# Substitutions in a minibinder against a bacterial ester cyclase

The target is a bacterial ester cyclase.

Target sequence: MRTFHALTLQPNFRNAGKICFHPIAALGTQGDDMKSAREVVLAWIDALNNRDAEAIAVLCHEDVVNLQMPIGDPSIGRPAMLEHFPRLFNAFPDCRVRSLQLLEDNEWAILEWELTGTWQGMFFGHQPNGHSIKVRGCEIFQVANGMIKSQRGYWDKATWFGQLGIPLE

Starting binder sequence: MGPFAGEHNPFFAGNSEAAKQDRVRRAANILTSLGKSGNDEILLAVEKKLKRLMSSEELEALIERLKSAPEDNTEVIAQLKEVINS

A model of the two together, with the target as the first chain:
Amino acid sequence: MRTFHALTLQPNFRNAGKICFHPIAALGTQGDDMKSAREVVLAWIDALNNRDAEAIAVLCHEDVVNLQMPIGDPSIGRPAMLEHFPRLFNAFPDCRVRSLQLLEDNEWAILEWELTGTWQGMFFGHQPNGHSIKVRGCEIFQVANGMIKSQRGYWDKATWFGQLGIPLE
Amino acid sequence: MGPFAGEHNPFFAGNSEAAKQDRVRRAANILTSLGKSGNDEILLAVEKKLKRLMSSEELEALIERLKSAPEDNTEVIAQLKEVINS
Repeated sequence: MRTFHALTLQPNFRNAGKICFHPIAALGTQGDDMKSAREVVLAWIDALNNRDAEAIAVLCHEDVVNLQMPIGDPSIGRPAMLEHFPRLFNAFPDCRVRSLQLLEDNEWAILEWELTGTWQGMFFGHQPNGHSIKVRGCEIFQVANGMIKSQRGYWDKATWFGQLGIPLE
Repeated sequence: MGPFAGEHNPFFAGNSEAAKQDRVRRAANILTSLGKSGNDEILLAVEKKLKRLMSSEELEALIERLKSAPEDNTEVIAQLKEVINS
């Protein structure tokens, strides 16, 4: 709601009878850094595919909430992302996420994804056996001011853990 | 041990008065945002985690902050109280 303060009105320069550049640089770079929900999710996919946990973290609001439905216990705050993603990347150093469908409605983006990888590091206390995963899911992102405020993941734990040979409980 | 296993969470670390005040402020902002978005599954999951990990004094301060916020947090507050008393 506060993106329209008087300062940010902000010089959209329009001269009568001409098409002008908007002098976004004169307002500072904050307006240019306001990525759409779609743009943020594309950057998130790229960061994940580079196994770059810090790049993921900078896409997140300080107080981001991440709920993976099969886990059930939400992660709160950007620092948690710097703990969780390295665990994923250590377990599956070649992991890749593929976008099957990316939909956007204002602050919301919905990503239908496919995750592949080879199990090569400890995962939920189990030693790797070199099996591969191919798991599909749906991620719902809420993006405000160019940053992820909340993220909710739906995926089949039986499929992922089953492919690895890990007990569900 | 695994990805997204959330027992370690810096959000709940720290017992100084400044840490507690910051946590209460941030929790109120989180719950207000989740309530506005209609993100009910995340909202409930967060409230349960806050009940589990915040002190009674922090939860009381959280409720008071939600009441005094410019946003209408009536439903969020009612649900949080129900979670606290369950």

All structures and effects described here are computed, and none has been measured.

## Trial 1: I30N/N39E

Binder Ile30 rests on target Asp63, while binder Asn39 contacts target Trp108 and hydrogen-bonds to Ser150 and Arg152. Under I30N/N39E, predicted affinity falls sharply, and the starting binder remains the parent sequence. Asn30 only grazes the target, and Glu39 exchanges both hydrogen bonds for a salt bridge to Arg152. Either loss could be responsible.

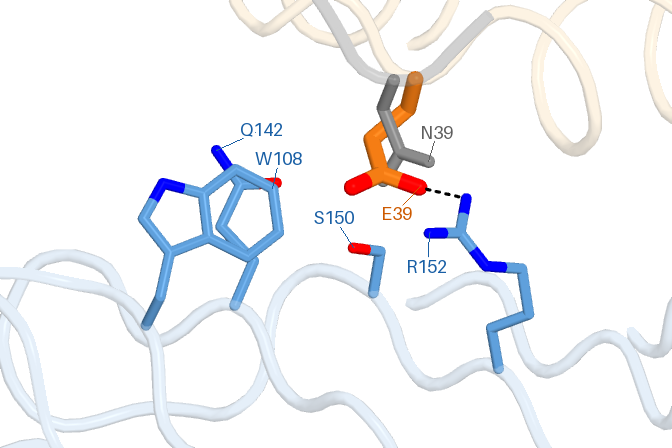
N39E, with the old side chain gray, the new one orange, and target Trp108, Gln142, Ser150 and Arg152 blue. In every panel, a dashed line is a polar contact in that particular model; a bond that most other predictions lack is treated as absent in the text.

## Trial 2: M1Y/G2I

Binder Met1 makes only glancing contacts, and the Gly2 backbone hydrogen-bonds to target Arg87. The binder bearing M1Y/G2I is predicted to stick about as well as the parent sequence, which is retained. Tyr1 reaches target Trp44, and Ile2 meets target His84 and Phe85. Neighboring binder residues lose or switch partners, possibly offsetting these gains.

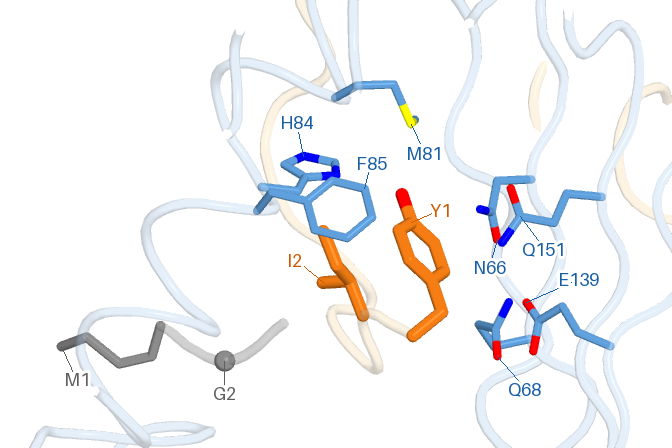
M1Y/G2I near target His84 and Phe85, with the old binder overlaid on the new pose.

## Trial 3: H8K/A45L

Binder His8 hydrogen-bonds to target Glu83, and Ala45, in the binder's second helix, lies against target Leu67 and Pro74. Relative to the parent sequence, H8K/A45L confers diminished predicted binding and is dropped. Lys8 loses the hydrogen bond, while Leu45 adds bulk without finding new partners; either may contribute.

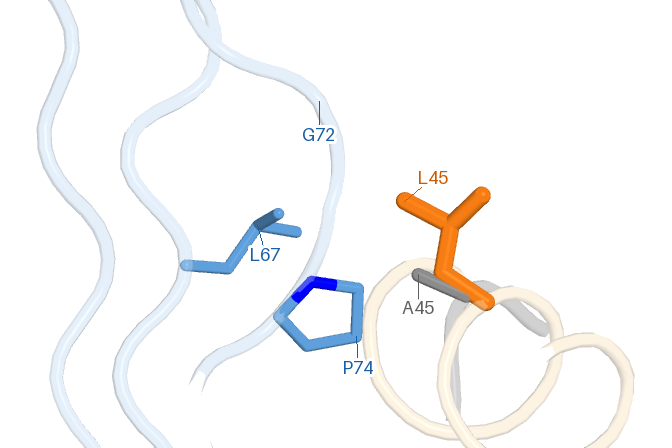
A45L beside target Leu67, Gly72 and Pro74.

## Trial 4: N9H/F11K

In the binder's N-terminal loop, Asn9 hydrogen-bonds to the backbone of target Ile76, which binder Phe11 also contacts. N9H/F11K is flagged for a large predicted affinity loss and is discarded. Both contacts vanish and the binder shifts position. A charged lysine is probably a poor replacement for an aromatic ring against isoleucine, although its effect is not isolated.

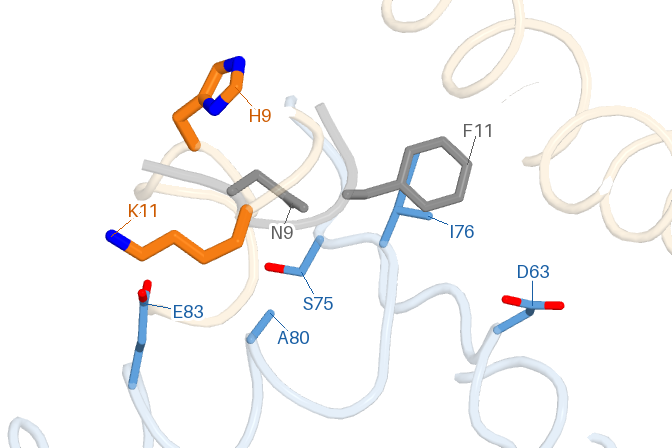
N9H/F11K near target Ile76 and Glu83.

## Trial 5: P3I/N9Y

Binder Pro3 touches target Arg87, Leu88, Phe123 and Phe124, and binder Asn9 bonds to target Ile76. The P3I/N9Y variant's modelled hold is neither firmer nor looser than that of the parent sequence, which stays. Ile3 keeps both phenylalanine contacts and reaches target Trp155 and Trp160. Tyr9 has no stable partner, suggesting that the Asn9 bond is dispensable or can be compensated for.

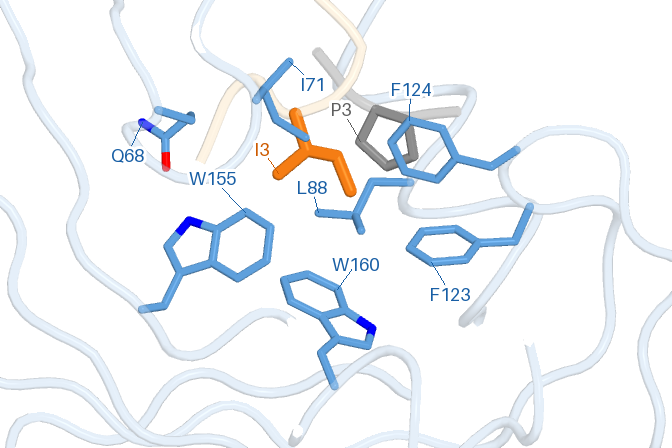
P3I near target Phe123, Phe124, Trp155 and Trp160, with the old binder overlaid on the new pose.

## Trial 6: F12H/K49Q

Binder Phe12 leans on target Ile76; binder Lys49 forms a salt bridge with target Asp73 and hydrogen-bonds to the Pro74 backbone. Under F12H/K49Q, computed affinity drops steeply, and neither substitution is kept. His12 disengages, while Gln49 preserves the hydrogen bond but not the salt bridge. Lost nonpolar contact and lost charge pairing are both plausible causes.

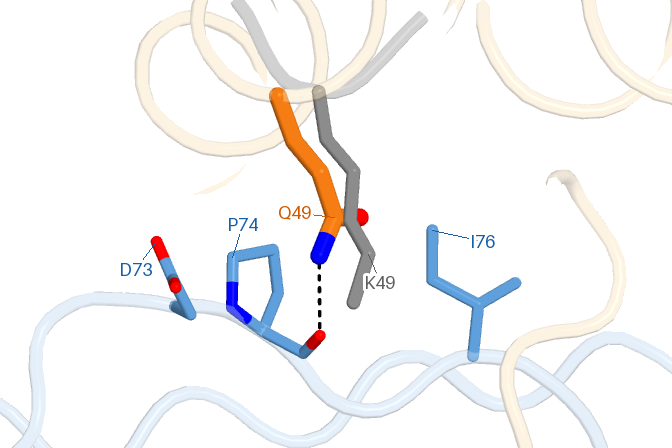
K49Q beside target Asp73, Pro74 and Ile76.

## Trial 7: P3Q/L34T

Binder Pro3 sits by target Leu88 and Phe123, and binder Leu34 skims target Ser150. The binder bearing P3Q/L34T is expected to stick about as well as the parent sequence and does not replace it. Gln3 relocates to hydrogen-bond with the target backbone at Gln68 and Asp73, while Thr34 makes no lasting contact. The binder's N-terminus appears to have several comparable arrangements.

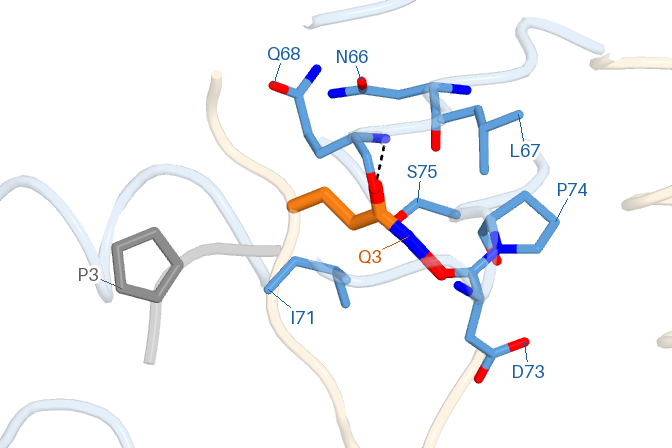
P3Q near target Gln68 and Asp73, with the old binder overlaid on the new pose.

## Trial 8: F11W/N39Q

Binder Phe11 contacts target Ile76, and binder Asn39 engages target Trp108, Ser150 and Arg152. F11W/N39Q confers essentially no change in predicted binding, so the parent sequence stands. Trp11 keeps Ile76 and spreads to target Glu62, Asp63, Gly77 and Pro79; Gln39 adds a hydrogen bond to target Gln142. Binder Phe12 leaves Ile76, however, which may help cancel the gains.

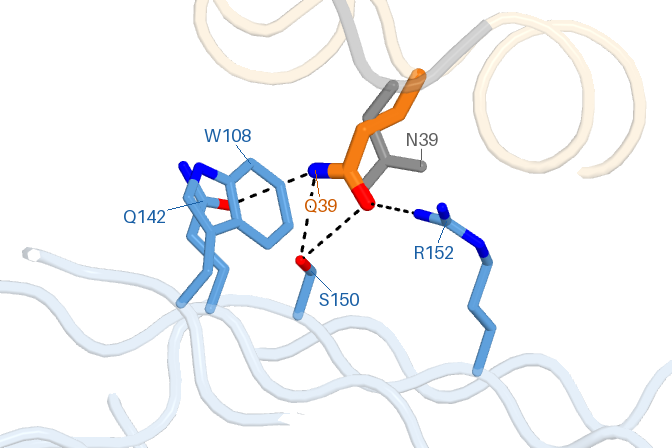
N39Q among target Trp108, Gln142, Ser150 and Arg152.

## Trial 9: A5G/H8D

Binder Ala5 brushes target His84 and Arg87, and binder His8 bonds to target Glu83. A5G/H8D is flagged for a predicted affinity gain, and the variant becomes the parent sequence. The Gly5 backbone hydrogen-bonds to target Asp73 and Ser75, and Asp8 forms a salt bridge with Arg87. Binder Met1 also settles against target Leu88, Trp113 and Leu115. Glycine's flexibility and the new charge pair may together reseat the loop.

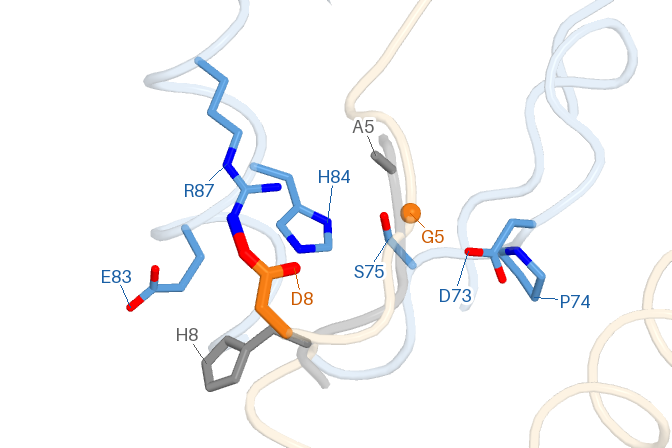
A5G/H8D near target Asp73, Ser75, Glu83 and Arg87.

## Trial 10: S37M/A45M

Binder Ser37 now scarcely reaches target Trp108 and Gln142, while binder Ala45 contacts target Leu67 and Pro74. The S37M/A45M variant's predicted hold is much looser than that of the parent sequence, and it is set aside. Met37 lies against Trp108 and Gln142, but Met45 loses Pro74, and binder Asn39 loses its bond to target Ser150. Together with trial 3, this suggests little room at position 45, though neither trial isolates it.

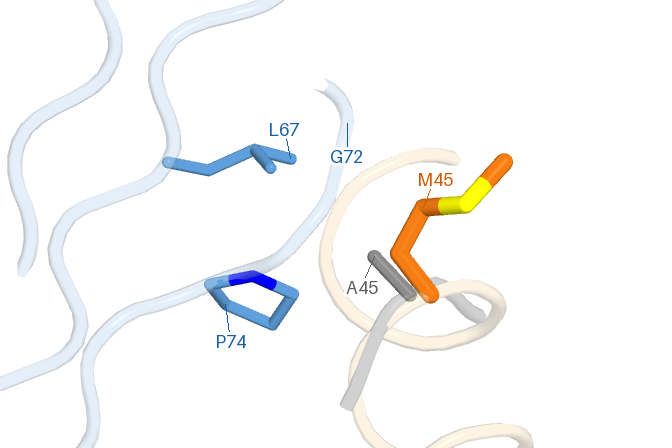
A45M beside target Leu67, Gly72 and Pro74.

## Trial 11: R26V/R52K

Binder Arg26 forms salt bridges with target Glu62 and Asp63, as binder Arg52 does with target Asp73. Under R26V/R52K, predicted affinity goes down markedly, and the parent sequence is retained. Val26 still touches Asp63 but cannot pair with its charge, and the shorter Lys52 disengages. Binder Arg25 picks up Glu62, apparently without making up for the lost bridges.

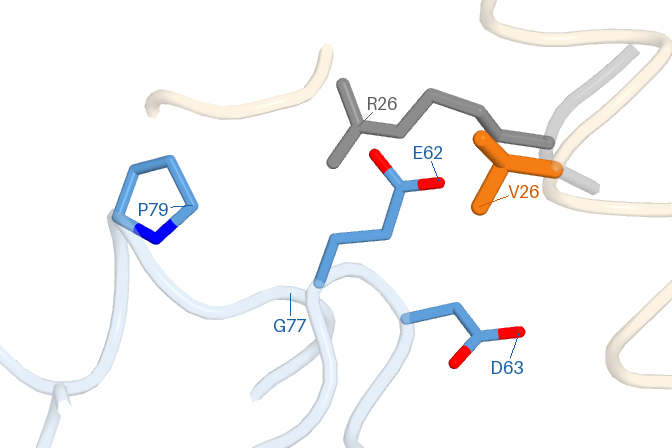
R26V near target Glu62 and Asp63.

## Trial 12: P3G/N39Q

Binder Pro3 now contacts target Asn66, Met81, His84 and Phe85; binder Asn39 hydrogen-bonds to target Gln142, Ser150 and Arg152. The binder bearing P3G/N39Q is predicted to stick better than the parent sequence and replaces it. Gln39 keeps those bonds and adds contact with target Trp108. Gly3 touches little, but the binder's Met1 backbone gains bonds to target Asn66 and Gln68. Since N39Q brought no net gain alongside F11W, a more flexible N-terminus may contribute.

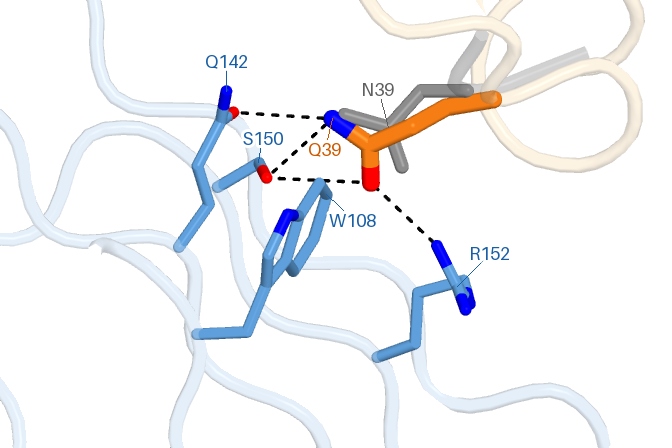
N39Q among target Trp108, Gln142, Ser150 and Arg152.

## Trial 13: M1F/K49R

Binder Met1 occupies a pocket lined by target Trp44, Leu48, Leu88, Val97, Trp113 and Leu115; binder Lys49 engages target Asp73 and Pro74. Relative to the parent sequence, M1F/K49R confers greatly diminished predicted binding and is dropped. Phe1 swaps Leu88 for target Phe85 and loses a backbone bond to target Gln151. Arg49 keeps lysine's polar interactions but not its close packing. Either larger side chain may fit poorly; tyrosine was tolerated at position 1, but before the loop rearranged.

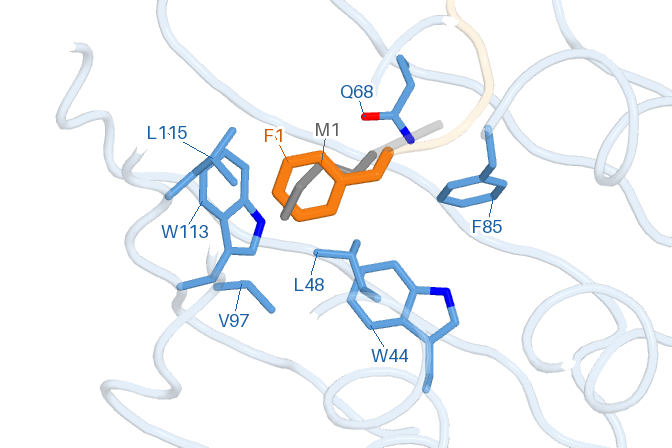
M1F among target Trp44, Leu48, Phe85, Val97, Trp113 and Leu115.

## Trial 14: Q39E/K49G

Binder Gln39 bonds to target Gln142, Ser150 and Arg152, and binder Lys49 holds target Asp73 and Pro74. Q39E/K49G is flagged for a large predicted affinity loss and is not adopted. Gly49 gives up lysine's contacts, and Glu39 again trades hydrogen bonds for a salt bridge to Arg152. Both may matter, since glycine lacks a side chain and a carboxylate, unlike an amide, cannot donate hydrogen bonds.

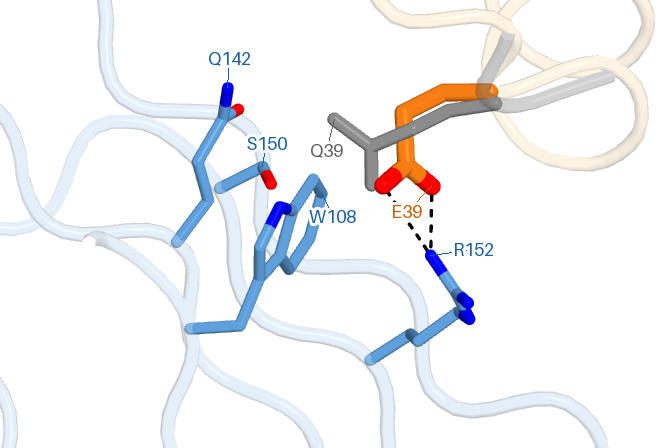
Q39E among target Trp108, Gln142, Ser150 and Arg152.

## Trial 15: P10L/E41L

Binder Pro10 rests on target Pro79 and Ala80, and binder Glu41 on target Met69. The P10L/E41L variant's modelled hold is far looser than that of the parent sequence, which is kept. Leu41 still meets Met69, so contacts reveal little about its role. Leu10 loses Ala80, and binder Asp8 and Asn9 lose their bonds to target Arg87 and Ile76, respectively. Proline's rigidity may have organized this stretch.

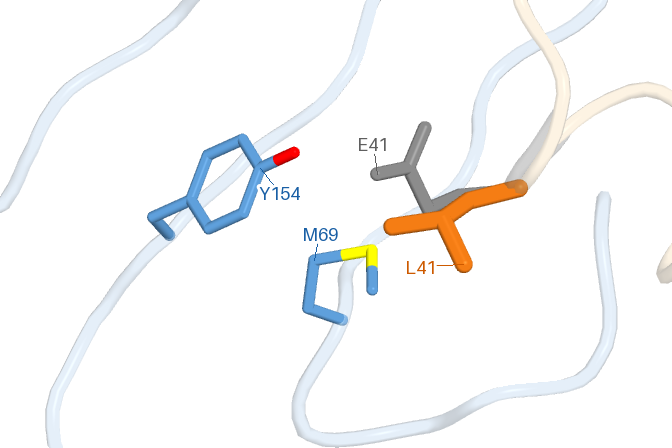
E41L beside target Met69 and Tyr154.

## The resulting design: P3G/A5G/H8D/N39Q

The best design combines the substitutions from trials 9 and 12. It is predicted to bind far better than the starting binder, with a confidently modelled interface.

Final binder sequence: MGGFGGEDNPFFAGNSEAAKQDRVRRAANILTSLGKSGQDEILLAVEKKLKRLMSSEELEALIERLKSAPEDNTEVIAQLKEVINS

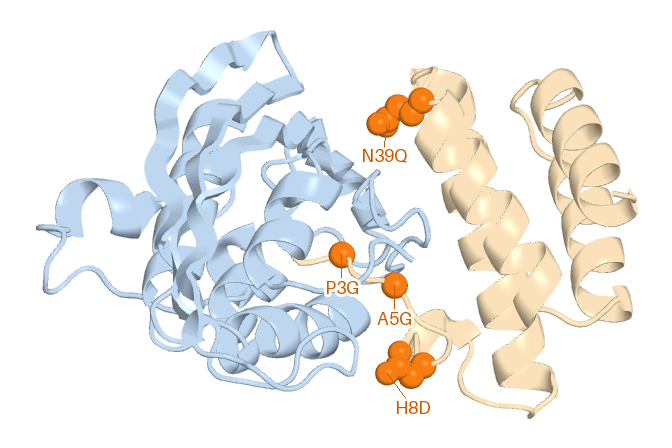
The whole complex, with the target pale blue, the binder pale orange and P3G/A5G/H8D/N39Q as orange spheres.

## What the predictions favor

In the binder's N-terminal loop, the predictions favor methionine at position 1 for the target's hydrophobic pocket, glycines at 3 and 5, and aspartate at 8 facing target Arg87. Binder Phe4 covers target Leu88, Phe123 and Phe124. Proline appears to suit position 10, and nonpolar aromatic rings at 11 and 12 suit target Ile76.

In the helical region, they favor arginine at binder position 26 opposite target Asp63, with lysine at 49 and arginine at 52 opposite target Asp73. Binder Ile42, Ala45 and Val46 supply a nonpolar face for target Val65, Leu67 and Pro74. An amide at binder position 39 complements target Gln142, Ser150 and Arg152.

The predictions argue against bulk at binder position 45, glutamate at 39, polar replacements at 11 or 12, and replacing the basic residues that meet the target's acids. Because every trial pairs substitutions, each single-position preference remains an inference.